Biochemist: Which surface of the target does this minibinder cover?

Structural biologist: The target is a bacterial DUF3127 domain-containing protein. The binder covers a stretch of its strands and loops, where exposed aromatic rings sit among charged and polar side chains.

Biochemist: Here is the target sequence: MAFEISGVLHKIFDIEKKTDTFQTREFVIKTEETYPQFVKFQAVQDRCNIIDGYNEGDKIKVSFDLRGREWQDKYFTNLNAWKVERAGAQQSQEVDTPPFNQNPFSDEPSSPDGGLPEDFDDLPF

And the 65-residue starting binder: DSSELSDEVKRIVVNIADYVVDEYKRNGGEDEEKAISKFESYISEIVDDDQKEEAVEFFKKLLKQ

The two are predicted to dock like this:
Amino acid sequence: MAFEISGVLHKIFDIEKKTDTFQTREFVIKTEETYPQFVKFQAVQDRCNIIDGYNEGDKIKVSFDLRGREWQDKYFTNLNAWKVERAGAQQSQEVDTPPFNQNPFSDEPSSPDGGLPEDFDDLPF
Amino acid sequence: DSSELSDEVKRIVVNIADYVVDEYKRNGGEDEEKAISKFESYISEIVDDDQKEEAVEFFKKLLKQ
């Protein structure tokens, strides 16, 4: 599944050679929400360089796949990043109306969720 | 008896499997044997023969998804 999320680049780890021929690199963003999340991404092989032009503190948008695997009754979830872009210009904000955007779904985005309403579009905030 | 893989090694194997599956599907899903051989090659230094066989079974299931 392909997703995007923006945040402030919080930590970049060194490239780690897992085998002689397979390498990974992890990095973490801090989301800019009321309750920030520290979200760790993984890039593998050639993609280890997608973070090379960025520094901690930069506002970025990460494109990633959500990958979940089951093996031997264990579950392995990874956020596999495949593109990073600068996101600073898009952070200005919107006015205060539903800034948190997040909505439940919408969160929020309740207006787009017309079909199966868990309907909170009547909330004044 | 074969020894259990550590959780860290399992994560590496899963990461390799995901990478090879993505490549296989990006190429149209046409050469399953090549994908299996590539996966085996990547994991051969971190798993022994018994565990390689089990990892290959796991990988084959991913190719079918």

How firm is the evidence?

Structural biologist: Every structure and outcome here is computed, so each is a plausible prediction that no measurement has checked. Edited positions belong to the binder, and the residues they touch belong to the target.

Biochemist: In helix 1, binder N15 rests on target F22 and hydrogen-bonds to Q42 and N78. Does the binder bind better with N to T at position 15?

Structural biologist: No, predicted binding is about the same. Threonine keeps the F22 contact without either hydrogen bond, suggesting those bonds add little overall. The starting design stays.

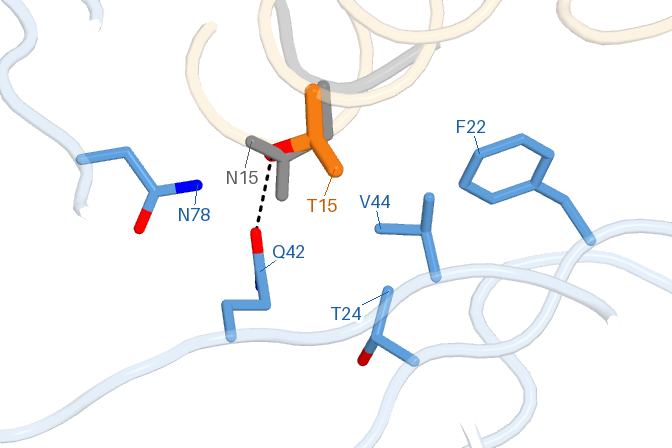
N to T at position 15, with the old side chain gray, the new one orange, and target F22, Q42 and N78 among the blue residues. Throughout, dashed lines are the polar contacts of just the one model drawn; the discussion ignores those that don't recur across predictions.

Biochemist: Binder I12, also in helix 1, lies against target K18. Could I to V at position 12 boost binding?

Structural biologist: No, modelled binding stays level. Valine still reaches K18, so the extra carbon seems dispensable. The edit is dropped.

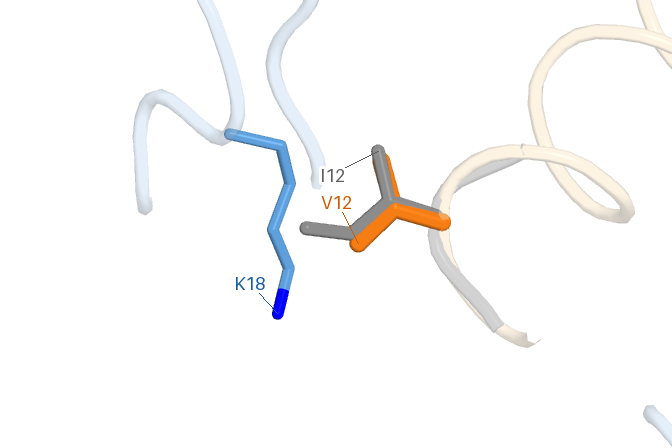
I to V at position 12, beside target K18.

Biochemist: In a binder loop, E45 and I46 touch target T19. E45 also sits against the like-charged D20 and hydrogen-bonds to its backbone. What is expected from E to K at position 45 and I to D at position 46, plus I to Q at position 12?

Structural biologist: No effect on binding is expected, and none is kept. All three new residues meet target K18: Q12 by a hydrogen bond, K45 by packing and D46 by a salt bridge. K45 also bonds to the K17 backbone. Losing the T19 contacts and placing D46 near target E16 may offset these gains.

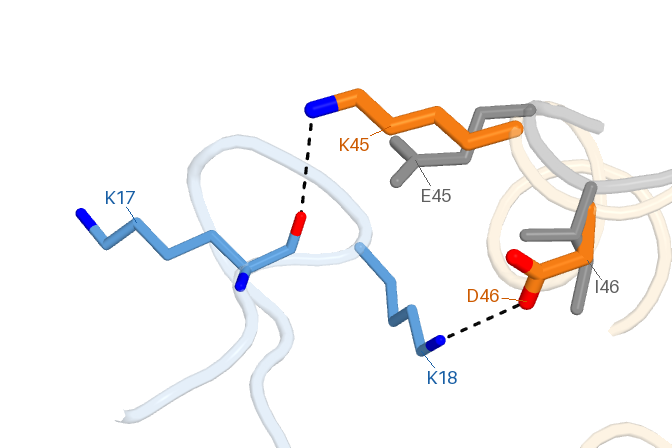
E to K at position 45 and I to D at position 46, near target K17 and K18, with the old binder overlaid on the new pose.

Biochemist: Binder I16 in helix 1 presses on target F22. Does I to S at position 16 leave binding unchanged?

Structural biologist: No, predicted binding goes down, so isoleucine stays. Serine still touches F22, but binder Y19 no longer does. A small polar residue probably supports this nonpolar cluster poorly.

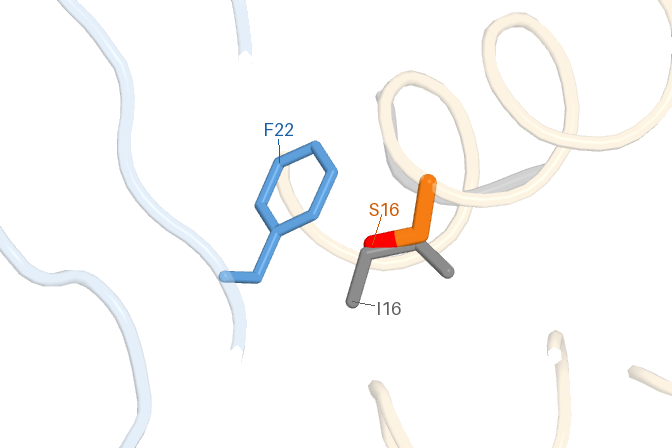
I to S at position 16, beside target F22.

Biochemist: Binder D18 in helix 1 forms a salt bridge with target R69. Does the variant with D to N at position 18 outperform the best design so far?

Structural biologist: Yes, it outperforms it in the predictions and is carried forward. Asparagine hydrogen-bonds to R69 and also lies against R67. A neutral amide may be cheaper to withdraw from water while still offering arginine a partner.

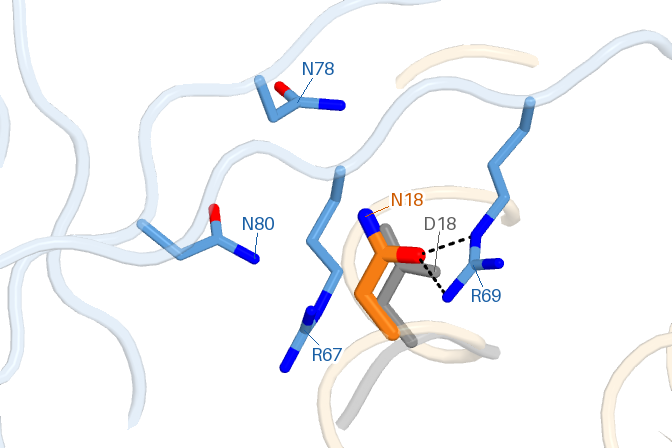
D to N at position 18, with target R67, R69, N78 and N80.

Biochemist: Binder Y42 in helix 2 touches target T21 and F22 and hydrogen-bonds to Q45, while the following loop meets T19 and D20. Is binding better with Y to L at position 42, E to D at position 45 and I to M at position 46?

Structural biologist: No, it is computed to be about the same, so these are set aside. Leucine keeps only T21, aspartate stays near D20 without hydrogen bonds, and methionine holds T19. New contacts elsewhere, including binder N15 with target N78, may compensate.

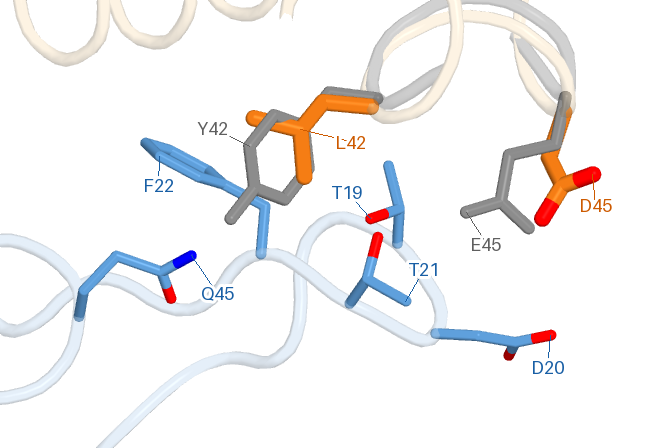
Y to L at position 42 and E to D at position 45, with target T19 through F22 and Q45.

Biochemist: Binder F58 in helix 3 lies against target R69 and W71. Could F to I at position 58 boost binding, together with Y to E at position 42 and E to S at position 45?

Structural biologist: No, predicted binding falls sharply, and the variant is discarded. Isoleucine keeps W71 but loses R69, glutamate only hydrogen-bonds to T21, and serine makes no lasting contact. Removing two aromatic rings probably costs substantial packing, though no single edit can be blamed.

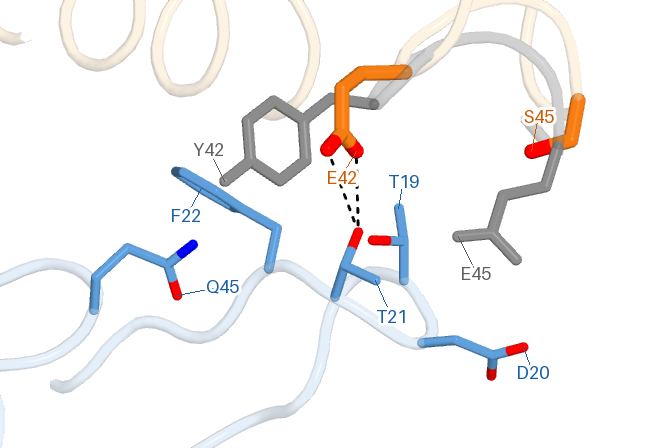
Y to E at position 42 and E to S at position 45, with target T19 through F22 and Q45.

Biochemist: Binder D7 in helix 1 pairs with target K74, N15 meets F22 and Q42, and L62 in helix 3 touches R69. What should I expect from D to K at position 7, N to D at position 15 and L to I at position 62?

Structural biologist: Binding is expected to hold steady, and the edits are not kept. Lysine gives up the K74 salt bridge and touches F76, aspartate gains a salt bridge to K18 and a hydrogen bond to N78, and isoleucine retains R69. The gains and losses may cancel.

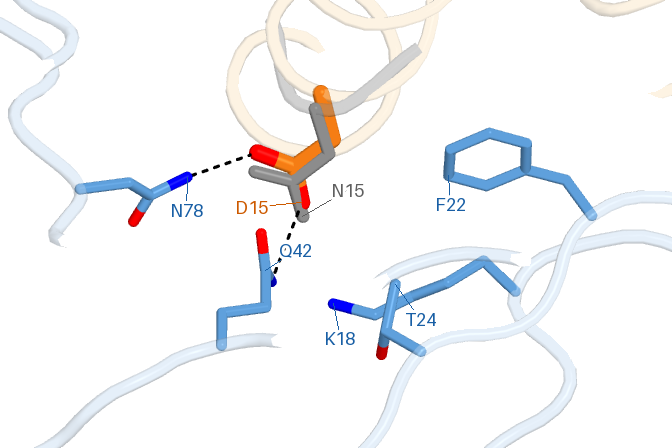
N to D at position 15, with target K18, F22, Q42 and N78.

Biochemist: Binder K10 in helix 1 lies on target W71 and F76 and hydrogen-bonds to Q72. Does K to M at position 10 leave binding unchanged?

Structural biologist: No, modelled binding goes up, making this the best design so far. Methionine nestles among W71, Q72, K74 and F76, and binder V14 now reaches W71. A long, uncharged side chain probably suits these rings and avoids a positive charge near K74.

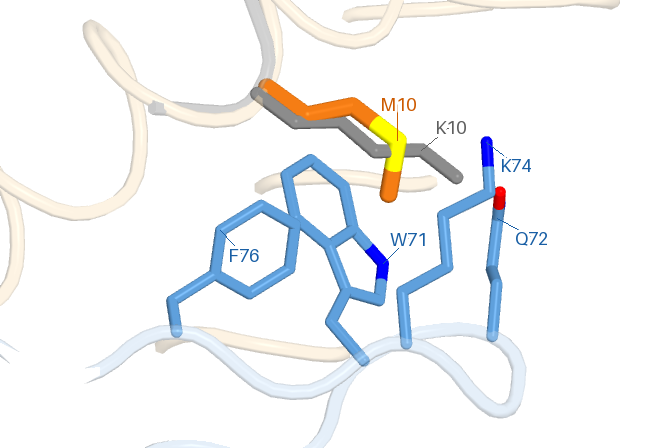
K to M at position 10, with target W71, Q72, K74 and F76.

Biochemist: Binder N15 touches target F22, N18 meets R67 and R69, and E54 in helix 3 hydrogen-bonds to Q72. Does a variant with N to T at position 15, N to D at position 18 and E to V at position 54 outperform the best design so far?

Structural biologist: No, it is predicted to underperform and is dropped. Threonine keeps F22, aspartate regains the R69 salt bridge but loses R67, and valine only grazes W71 and Q72. Binder F58 also loses R69. Undoing the earlier gain at position 18 plausibly contributes.

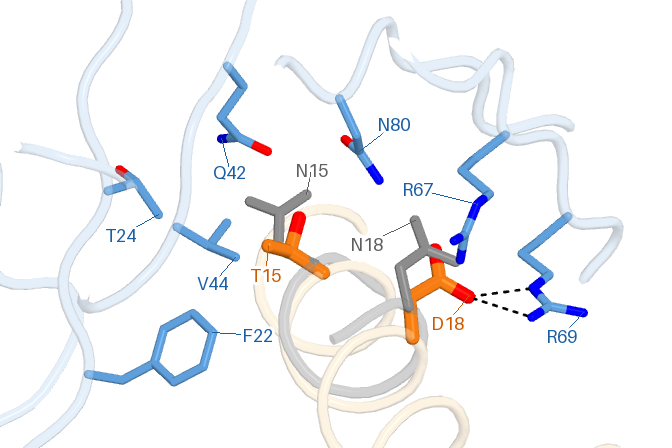
N to D at position 18 and N to T at position 15, with target F22, Q42, R67 and R69.

Biochemist: Binder E45 still touches target T19 and D20, bonding to the latter's backbone. Is binding better with E to D at position 45 alone?

Structural biologist: No, the prediction is about the same, so glutamate stays. The shorter aspartate loses those contacts while remaining near D20's charge, which suggests they contribute little.

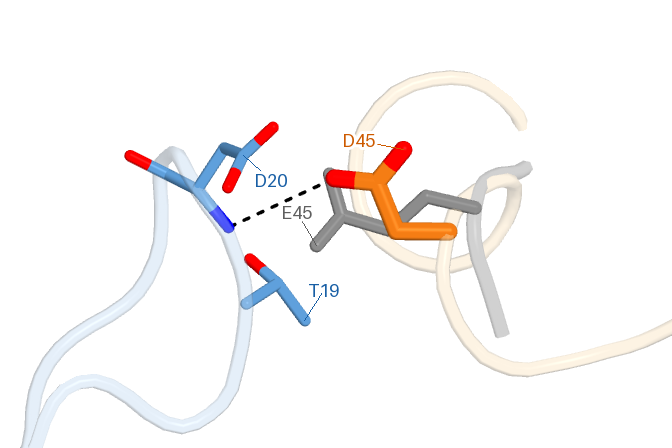
E to D at position 45, beside target T19 and D20.

Biochemist: In helix 3, binder D50 has no persistent target contact, and L62 touches R69. Could D to E at position 50 and L to V at position 62, combined with E to D at position 45, boost binding?

Structural biologist: Yes, a boost is predicted, and all three are carried forward. Aspartate lies against D20, glutamate finds no stable partner, and valine keeps R69. Binder E54 gains a hydrogen bond to target W71, which may help, but the contacts don't clearly explain the gain.

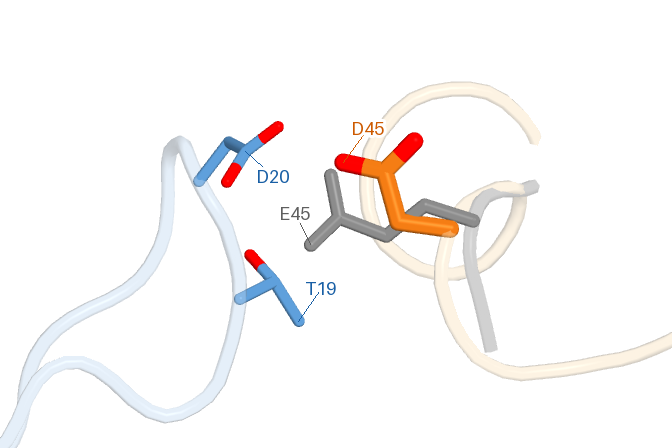
E to D at position 45 in this variant, with target T19 and D20.

Biochemist: Binder N15 and I16 touch target F22, and A55 in helix 3 sits against W71. What is the expected effect of N to D at position 15, I to V at position 16 and A to K at position 55?

Structural biologist: They are expected to diminish binding and are left out. Aspartate adds bonds to K18, Q42 and N78, and valine keeps F22, but lysine scarcely meets W71, and binder E54 loses its bond to that ring. A poorer fit around W71 may outweigh the polar gains.

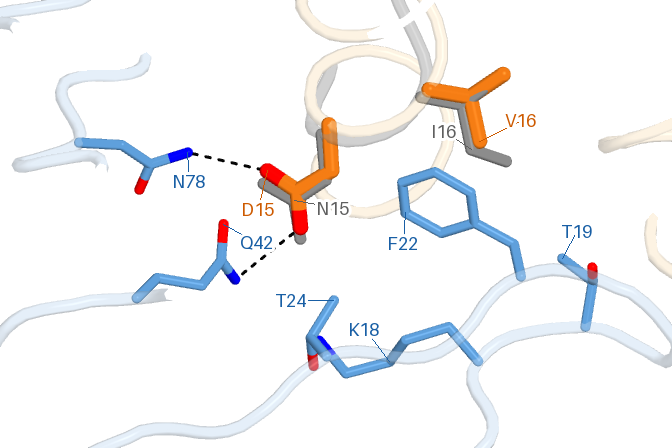
N to D at position 15 and I to V at position 16, with target K18, F22, Q42 and N78.

Biochemist: Binder E4, in the opening loop, has no regular partner on the target. Does E to H at position 4 leave binding unchanged?

Structural biologist: Yes, predicted binding is unchanged, probably because histidine finds no partner either. Binder E54 loses its W71 hydrogen bond here too, so that bond seems inessential. The edit is not kept.

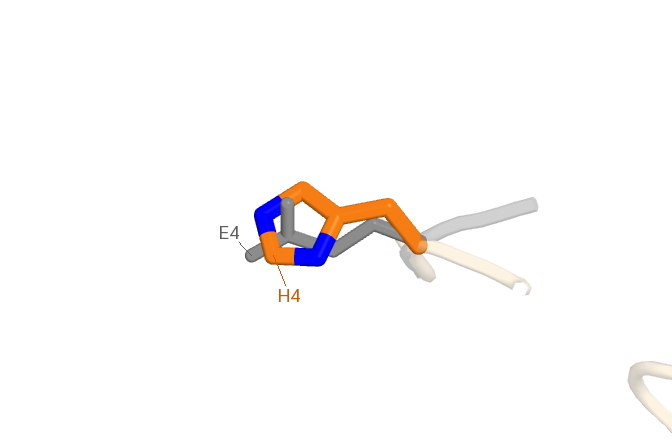
E to H at position 4, with no target residue close enough to draw.

Biochemist: Binder D45 touches target D20, A55 touches W71, and F58 spans R69 and W71. Does a variant with D to K at position 45, A to Y at position 55 and F to I at position 58 outperform the best design so far?

Structural biologist: No, it is predicted to underperform by a wide margin and is discarded. Lysine just brushes T21, tyrosine meets W71, and isoleucine touches W71 and Q72 but not R69. Binder L5 loses W71, and M10 loses Q72 and K74. Redistributing bulk around W71 may disturb the whole patch.

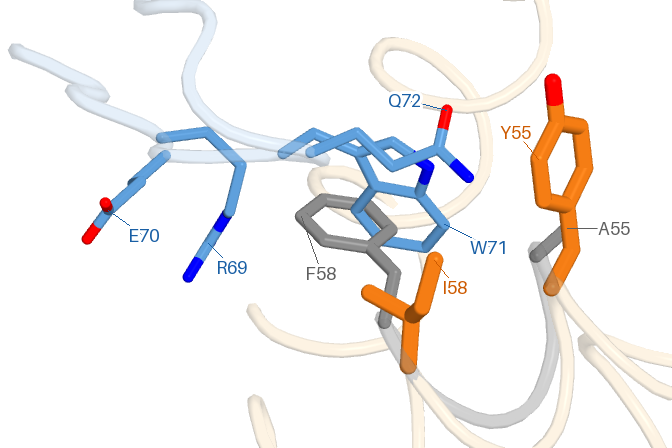
F to I at position 58 and A to Y at position 55, with target R69 through Q72.

Biochemist: In helix 1, binder M10 covers the patch around target W71, D22 pairs with R67 near D65, and R26 sits near the like-charged R47. Is binding better with M to V at position 10, D to E at position 22 and R to L at position 26?

Structural biologist: No, computed binding is worse, so none is adopted. Valine keeps W71 and F76 but loses Q72 and K74, glutamate adds a salt bridge to R47, and leucine has no sustained contact. Shorter reach at position 10 may outweigh the improved charge pairing, though that edit isn't isolated.

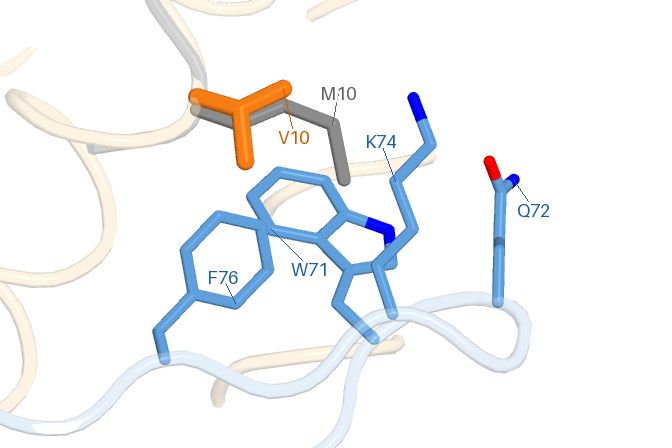
M to V at position 10, with target W71, Q72, K74 and F76.

Biochemist: Which design is best overall?

Structural biologist: This one: DSSELSDEVMRIVVNIANYVVDEYKRNGGEDEEKAISKFESYISDIVDDEQKEEAVEFFKKVLKQ

It carries M10, N18, D45, E50 and V62, and is predicted to bind far better than the start, with a confidently modelled interface.

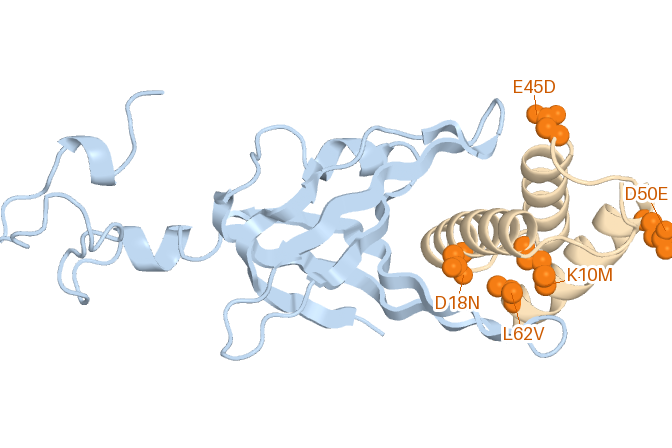
The final complex, with the target pale blue, the binder pale orange and side chains that differ from the start as orange spheres.

Biochemist: So what does this target want from a binder?

Structural biologist: The predictions favor covering two aromatic patches. Around target W71 and F76, they favor long, nonpolar methionine at binder position 10, supported by L5, V13 and V14. Small A55 and aromatic F58 look worth keeping, although that evidence comes from combined edits. At target F22, they favor hydrophobic I16 alongside Y19.

Between the patches, target R67 and R69 are better matched by neutral asparagine than aspartate at position 18, with binder D22 supplying a salt bridge. Positions 4, 12, 15 and 45 tolerate the single edits tried, while D45, E50 and V62 are favored only as a set.

The predictions argue against serine at position 16, against trading packing for extra salt bridges, and against isoleucine at position 58, which appears in both of the largest predicted losses.